# Designing a minibinder against a Staphylococcus aureus sortase domain

The starting design is a 64-residue minibinder with no reliably modelled position on its target, a sortase domain-containing protein from Staphylococcus aureus. Every structure and outcome here is computed; none is measured.

Target: MCIRDSHNTILYGHHVGDNTMFDVLEDYLKQSFYEKHKIIEFDNKYGKYQLQVFSAYKTTTKDNYIRTDFENDQDYQQFLDETKRKSVINSDVNVTVKDKIMTLSTCEDAYSETTKRIVVVAKIIKVS

Starting design: MPRMREPVFYLPDDELELTPEVIEQIERMEREAAARGYRPLAVGLARDEDGNPYIALLTIPADQ

The two are predicted to dock like this:
């Protein structure tokens, strides 16, 4: 695995120019879009991976969703449970404490008083 | 300066720098994905298990 030795790898989208990233991640808040795009491909020089999306939600910067360190499996399980609970989409992807996940988040403040974020979370599977 | 591709993802505790070399690498990865029938969803900076940085390109099928 080319991901750090944390259970959760977080990628923030950095807006440069137009709003294309906000449109794409926001689309995951729709069940119909999720149904057509359950799998995100992730290839790098270290291997071929699939991201099986299981959660998509809106939140603010005050939410502690950027956790990458967990004290034990119970802590991680509670985080996974909360992540599934916050989701506005329904997914049958099975995620356990043995799995590593990736969190995709918008990083730019699109609003004047609070920072709203779109968060998409997926289970990481190494394919080759 | 050429139009930059958006967006770029990065890890929360890492410094992210969009140098011309990084942008060119991202554009090459996007062209290679398109050649395989995939379009970019997101790109970000990540680190492997040894702490080495790498560019993560996330894609979905381009078809409908």
């Amino acid at each position: 695995m080319c991901i750090r030795d944390s259970h959760n790898t977080i990628l923030y989208g950095h807006h440069v120019g137009d709003n294309t990233m906000f449109d794409v991640l926001e689309d995951y808040l729709k069940q119909s879009f999720y149904e057509k795009h359950k799998i995100i491909e992730f290839d790098n020089k270290y291997g071929k991976y699939q991201l099986q999306v299981f959660s998509a939600y809106k939140t603010t910067t005050k939410d502690n969703y950027i956790r990458t360190d967990f004290e034990n499996d119970q802590d991680y399980q509670q985080f996974l449970d909360e992540t599934k609970r916050k989701s506005v989409i329904n997914s049958d992807v099975n995620v356990t404490v043995k799995d590593k996940i990736m969190t995709l988040s918008t990083c730019e403040d699109a609003y004047s008083e609070t920072t709203k974020r779109i968060v998409v979370v997926a289970k990481i599977i190494k394919v080759s | 300066m050429p139009r930059m591709r958006e967006p770029v993802f990065y890890l929360p505790d890492d410094e992210l720098e969009l140098t011309p070399e990084v942008i060119e690498q991202i554009e090459r990865m996007e062209r290679e994905a398109a050649a395989r029938g995939y379009r970019p969803l997101a790109v970000g900076l990540a680190r492997d298990e040894d702490g080495n940085p790498y560019i993560a390109l996330l894609t979905i099928p381009a078809d409908q």

Each trial alters the parent sequence, the best design so far. Residues belong to the binder unless marked as the target's.

## Trial 1

Neither strand residue Phe9 nor loop residue Glu49 has dependable contacts. Does the p.Phe9Tyr/p.Glu49Asp variant hold the target as well as before?

Prediction: Yes, about as well. These conservative substitutions leave the pose unresolved, and the parent stays.

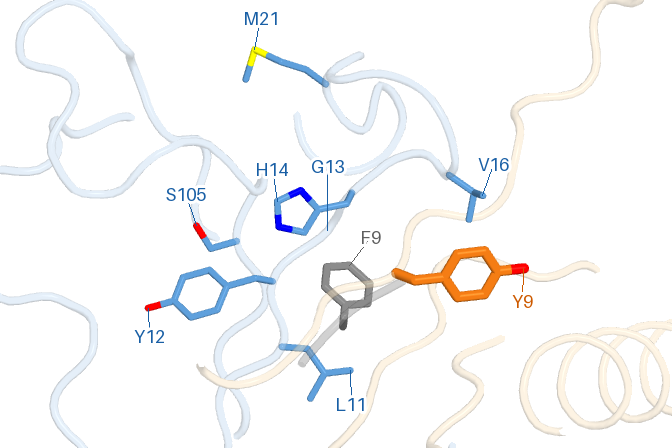
p.Phe9Tyr near target Leu11, Tyr12 and Gly13, with the old side chain gray, the new orange and the target blue. Throughout, dashed lines are the polar contacts of just the one model drawn; the text counts only contacts that most of the models share.

## Trial 2

Tyr54 and Leu58, on the third strand, also lack defined partners. How would p.Tyr54Met/p.Leu58Lys change engagement?

Prediction: It weakens engagement. With the pose still uncertain, contacts cannot explain why. Both are discarded.

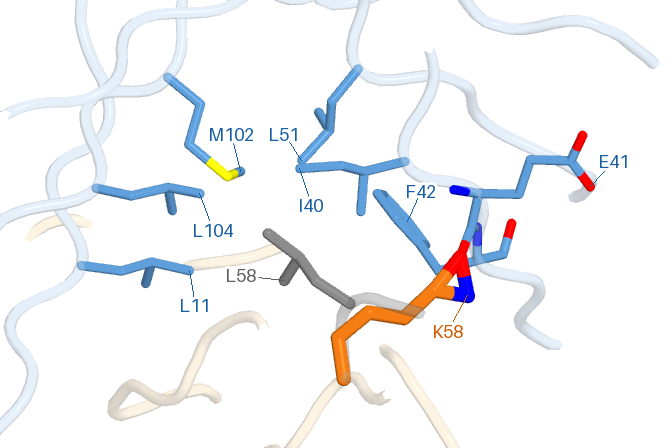
p.Leu58Lys near target Leu11, Ile40 and Phe42.

## Trial 3

Loop residue Leu11, like Leu58, has no established contacts. Is p.Leu11Ala/p.Leu58Phe a stronger binder, a weaker one, or unchanged?

Prediction: Stronger, and both substitutions enter the parent. A credible pose appears: Ala11 grazes target Ile10 and Leu11, while Phe58 nestles against target Leu11, Ile40, Phe42, Leu51 and Met102. The ring plausibly anchors this hydrophobic patch, though Ala11 may contribute.

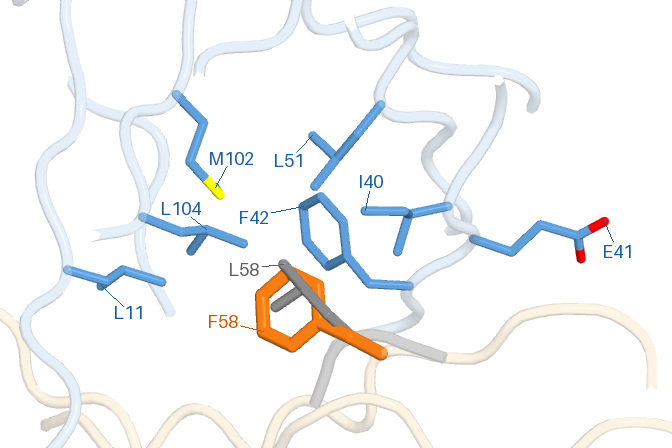
p.Leu58Phe among target Ile40, Phe42, Leu51 and Met102.

## Trial 4

Glu6, in a loop, has no lasting contact; third-strand Ala56 brushes target Met1, Phe42 and Asp43. Would p.Glu6Val/p.Ala56Asp make the complex more or less stable?

Prediction: More stable, so both are kept. Val6 finds no steady partner, but Asp56 rests on target Phe42 and hydrogen-bonds to target Asn44. Arg36 gains a salt bridge with target Asp43, and Tyr54 settles onto target Lys45 and Tyr46. These additions probably underlie the gain.

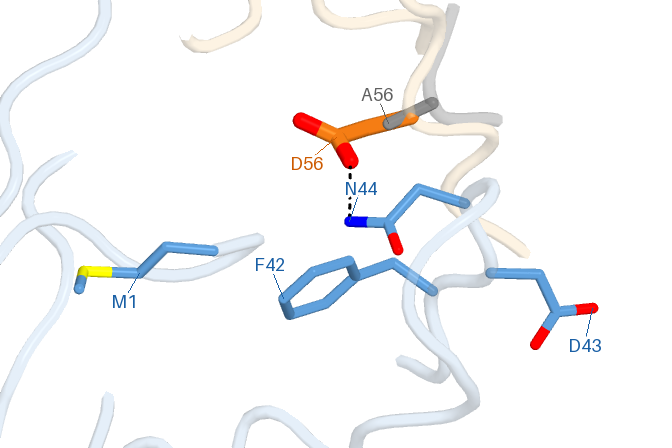
p.Ala56Asp beside target Phe42, Asp43 and Asn44.

## Trial 5

Loop residue Pro2 skims target Val16; third-strand Ile55 skims target Asp43 and Asn44. Does p.Pro2Phe/p.Ile55Ser hold on as well as the parent?

Prediction: No, far less well, and it is dropped. The pose becomes unreliable. Such light contacts hardly explain this; perhaps polar serine undermines the binder's own fold.

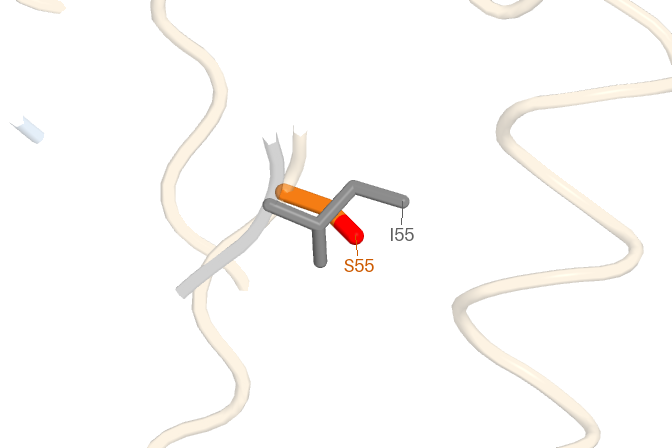
p.Ile55Ser, with no target residue close enough to draw.

## Trial 6

Loop residue Pro7 lies against target Met21 and Val24. Tyr54 contacts target Asn44, Lys45 and Tyr46 and hydrogen-bonds to the target's Cys2 backbone. What does p.Pro7Thr/p.Tyr54Val do to engagement?

Prediction: It weakens engagement, and the parent stands. Thr7 retains only target Met21. Val54 touches target Met1, Asn44 and Tyr46 without the hydrogen bond, and both it and Asp48 lose target Lys45. Either substitution could be responsible.

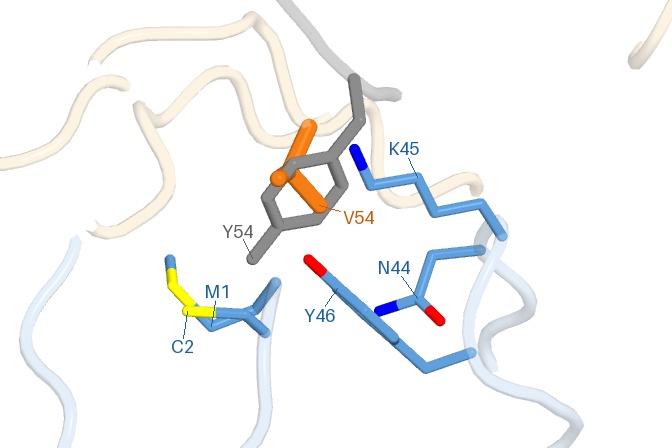
p.Tyr54Val near target Asn44, Lys45 and Tyr46.

## Trial 7

Second-strand Leu41 sits against target Val24 and Ile40; Ile55 grazes target Asp43 and Asn44. Where does p.Leu41Ile/p.Ile55Val belong: stronger, weaker or unchanged?

Prediction: A stronger binder, which becomes the parent. Both residues keep their partners, so contacts offer no explanation. Beta-branched side chains suit strands, and Ile41 may steady this one.

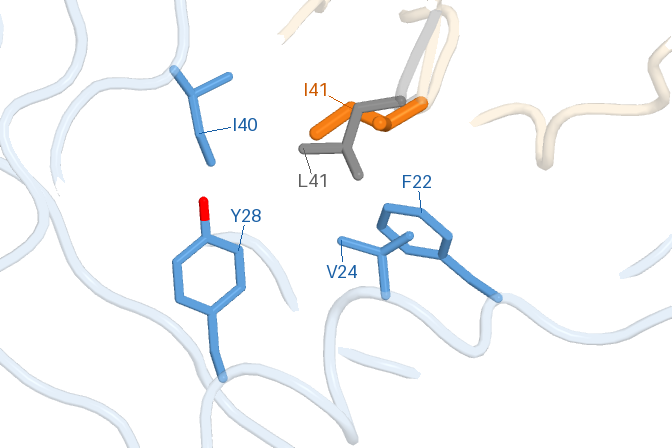
p.Leu41Ile beside target Val24 and Ile40.

## Trial 8

Loop residue Pro12 leans on target Ile10 and Tyr12, while third-strand Leu57 forms a backbone hydrogen bond with target Asp43. With p.Pro12Ala/p.Leu57Gly, is the complex more or less stable?

Prediction: Much less stable; neither is kept. Ala12 retains only target Tyr12, and Gly57 loses the backbone bond. Arg36's salt bridge and Tyr54's contact with target Asn44 vanish, although Asp56 gains a bond to the target's Met1 backbone. Flexible glycine may loosen the strand pairing.

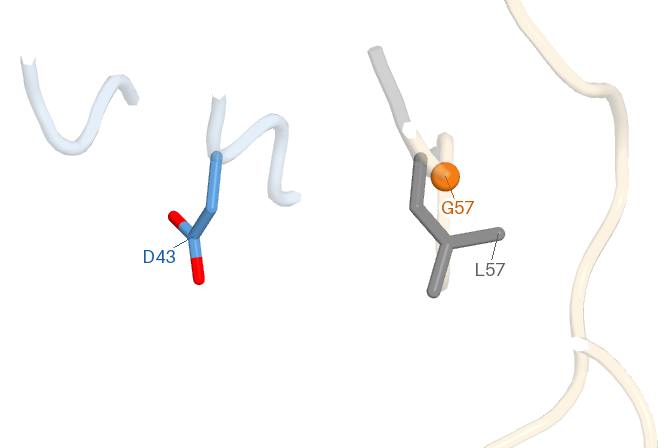
p.Leu57Gly beside target Asp43.

## Trial 9

Second-strand Arg47 brushes target Met1 and Cys2, and Glu49 forms a salt bridge with target Arg4. Does p.Arg47Gly/p.Glu49Arg preserve the binder's hold?

Prediction: No, it holds less well and is set aside. Gly47 has no stable contact, Arg49 brings positive charge near target Arg4, and Gln64 leaves target His37. Repulsion may contribute, as may glycine in a strand.

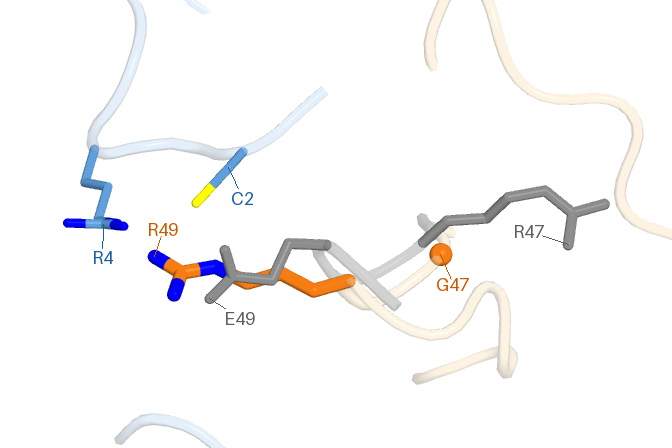
p.Arg47Gly/p.Glu49Arg near target Cys2 and Arg4.

## Trial 10

Asp56 contacts target Phe42 and bonds to target Asn44; Phe58 occupies the hydrophobic patch. How does p.Asp56Ala/p.Phe58Leu affect engagement?

Prediction: Engagement weakens, so the parent remains. Ala56 touches both partners without hydrogen bonding. Leu58 keeps target Ile40 and Phe42 and adds Leu104, but loses target Leu11, Leu51 and Met102. The missing bond and poorer filling could both matter.

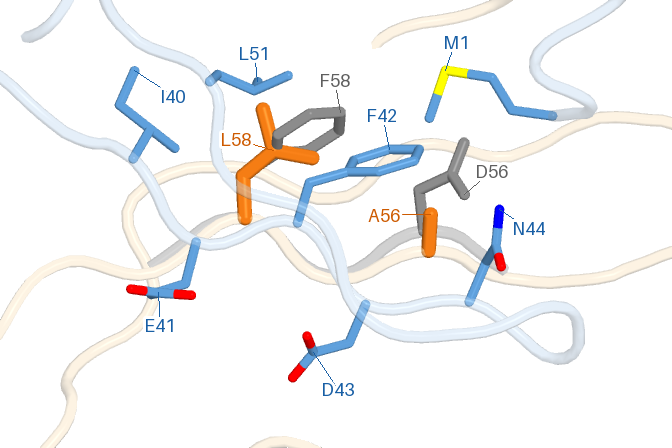
p.Asp56Ala/p.Phe58Leu near target Ile40, Phe42 and Asn44.

## Trial 11

Tyr54 rests on target Asn44, Lys45 and Tyr46, and Phe58 spans the hydrophobic patch. Is p.Tyr54Phe/p.Phe58Leu stronger, weaker or no different?

Prediction: A weaker binder, not carried forward. Phe54 retains those partners, whereas Leu58 gains target Leu104 but again loses target Leu11 and Met102. This points toward position 58, without excluding the missing tyrosine hydroxyl.

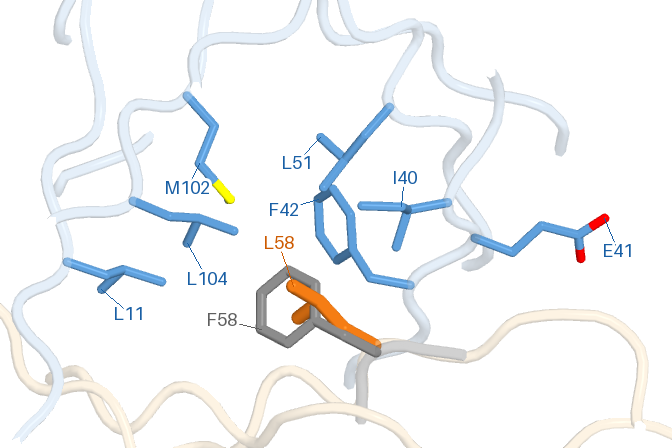
p.Phe58Leu among target Leu11, Phe42, Met102 and Leu104.

## Trial 12

Loop residue Leu18 touches target Val16, and Leu57 pairs with the target's Asp43 backbone. Would p.Leu18Ile/p.Leu57Ala raise or lower the complex's stability?

Prediction: It lowers stability and is discarded. Ile18 keeps target Val16, which Val8 also reaches, but Ala57 loses the backbone bond. Asp48 leaves target Lys45, and Tyr54 leaves target Asn44. As with glycine, a small residue at 57 seems to support the pairing poorly.

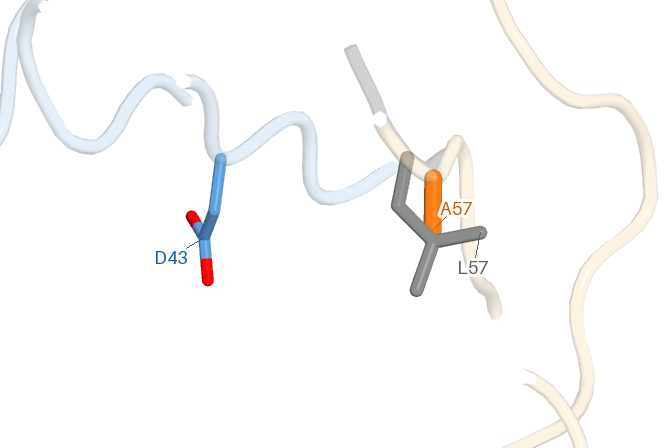
p.Leu57Ala beside target Asp43.

## Trial 13

Phe9 lies against target Leu11, Tyr12, Gly13, Leu25 and Leu104; Asp56 bonds to target Asn44. Does p.Phe9Ser/p.Asp56Leu hold on as firmly?

Prediction: No, less firmly, and the parent stays. The pose shifts, and Leu56 touches only target Phe42. Ser9 gains a backbone bond with target Tyr12, but Tyr10 loses its own, as does Val8 with target His14. Removing the ring plausibly lets the first strand slip.

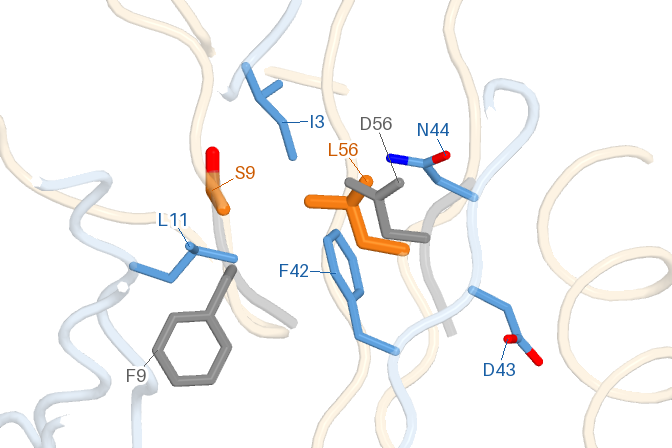
p.Phe9Ser/p.Asp56Leu near target Leu11, Phe42 and Asn44, with the old binder laid onto the new pose.

## Trial 14

Glu49 pairs with target Arg4, and Asp56 with target Asn44. How would p.Glu49Tyr/p.Asp56Glu alter engagement?

Prediction: It weakens engagement; neither is adopted. Tyr49 trades the salt bridge for contact with target Cys2 and a hydrogen bond to target Asp5. Glu56 still bonds to target Asn44, so the lost charge pair or the extra side-chain length may be responsible.

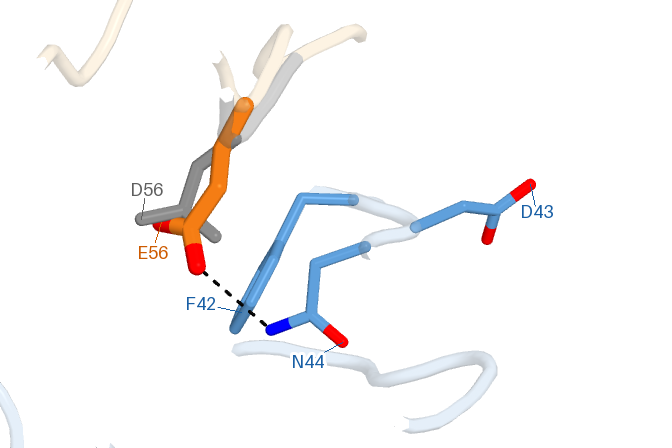
p.Asp56Glu beside target Phe42 and Asn44.

## Trial 15

On the second strand, Tyr38 touches and hydrogen-bonds to target Glu41, while Ala46 grazes target Met1. Is p.Tyr38Arg/p.Ala46Arg a stronger, weaker or equal binder?

Prediction: Much stronger, and both join the parent. Arg38 forms a salt bridge with target Glu41. Arg46 lies against target Leu11, which Phe58 no longer touches. Charge pairing and arginine's long hydrocarbon stem may both help; their shares cannot be separated.

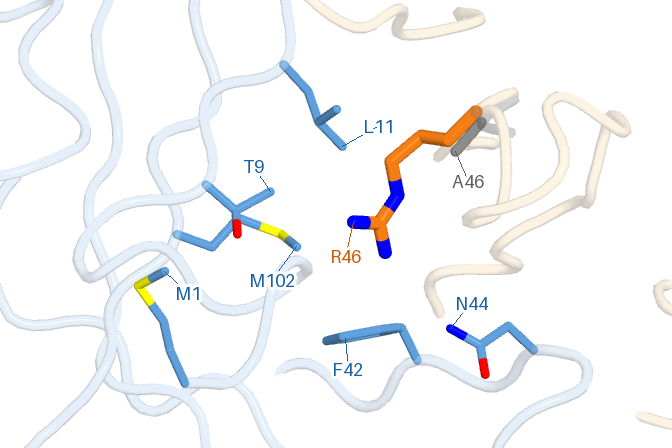
p.Ala46Arg near target Thr9, Leu11 and Phe42.

## Trial 16

Loop residues Glu15 and Glu49 just reach target His14 and Arg4, respectively. Would p.Glu15Tyr/p.Glu49Arg leave the complex more or less stable?

Prediction: About equally stable, so the parent is retained. Tyr15 touches and hydrogen-bonds to target His14; Arg49 has no persistent partner. With Glu49's salt bridge already absent, there is perhaps little to lose.

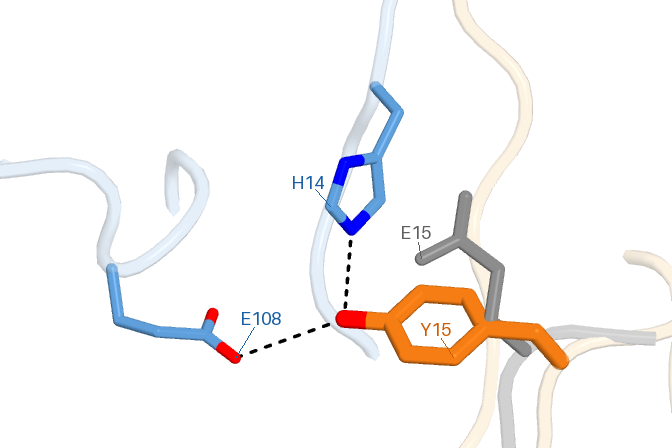
p.Glu15Tyr near target His14 and Glu108.

## The best design

The best design, from trial 15, has a confidently modelled interface and is predicted to bind far better than the start. It carries p.Glu6Val/p.Leu11Ala/p.Tyr38Arg/p.Leu41Ile/p.Ala46Arg/p.Ile55Val/p.Ala56Asp/p.Leu58Phe.

Final design: MPRMRVPVFYAPDDELELTPEVIEQIERMEREAAARGRRPIAVGLRRDEDGNPYVDLFTIPADQ

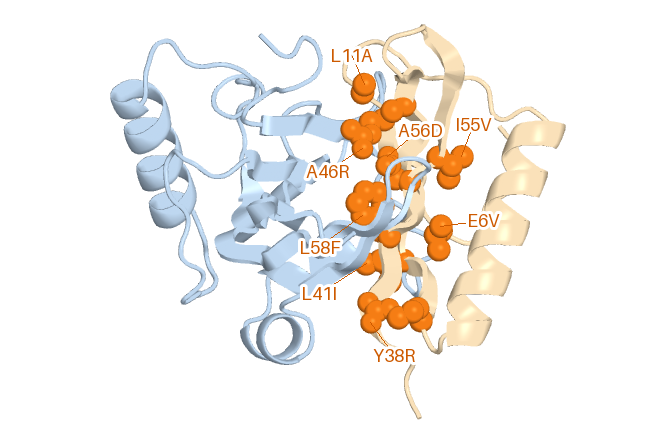
The final complex, target pale blue and binder pale orange, with side chains that differ from the start as orange spheres.

## What this target wants

Because substitutions come in pairs, single-position preferences are inferences. The predictions favor aromatic anchors: Phe9 against target Leu11, Leu25 and Leu104, and Phe58 against target Ile40, Phe42, Leu51 and Met102. Ile41 adds hydrophobic cover over target Val24 and Ile40. Backbone bonds join Tyr10, Leu57 and Thr59 to target Tyr12, Asp43 and Glu41, respectively.

Around this core, they favor matched charges: Arg36 with target Asp43, Arg38 with target Glu41, and Asp48 with target Lys45. They also favor short, polar Asp56 beside target Asn44, Tyr54 along target Lys45 and Tyr46, and long Arg46 over target Leu11.

They argue against shrinking the aromatic anchors, glycine or alanine at 57, serine at 55, and replacing Glu49 while it bridges to target Arg4.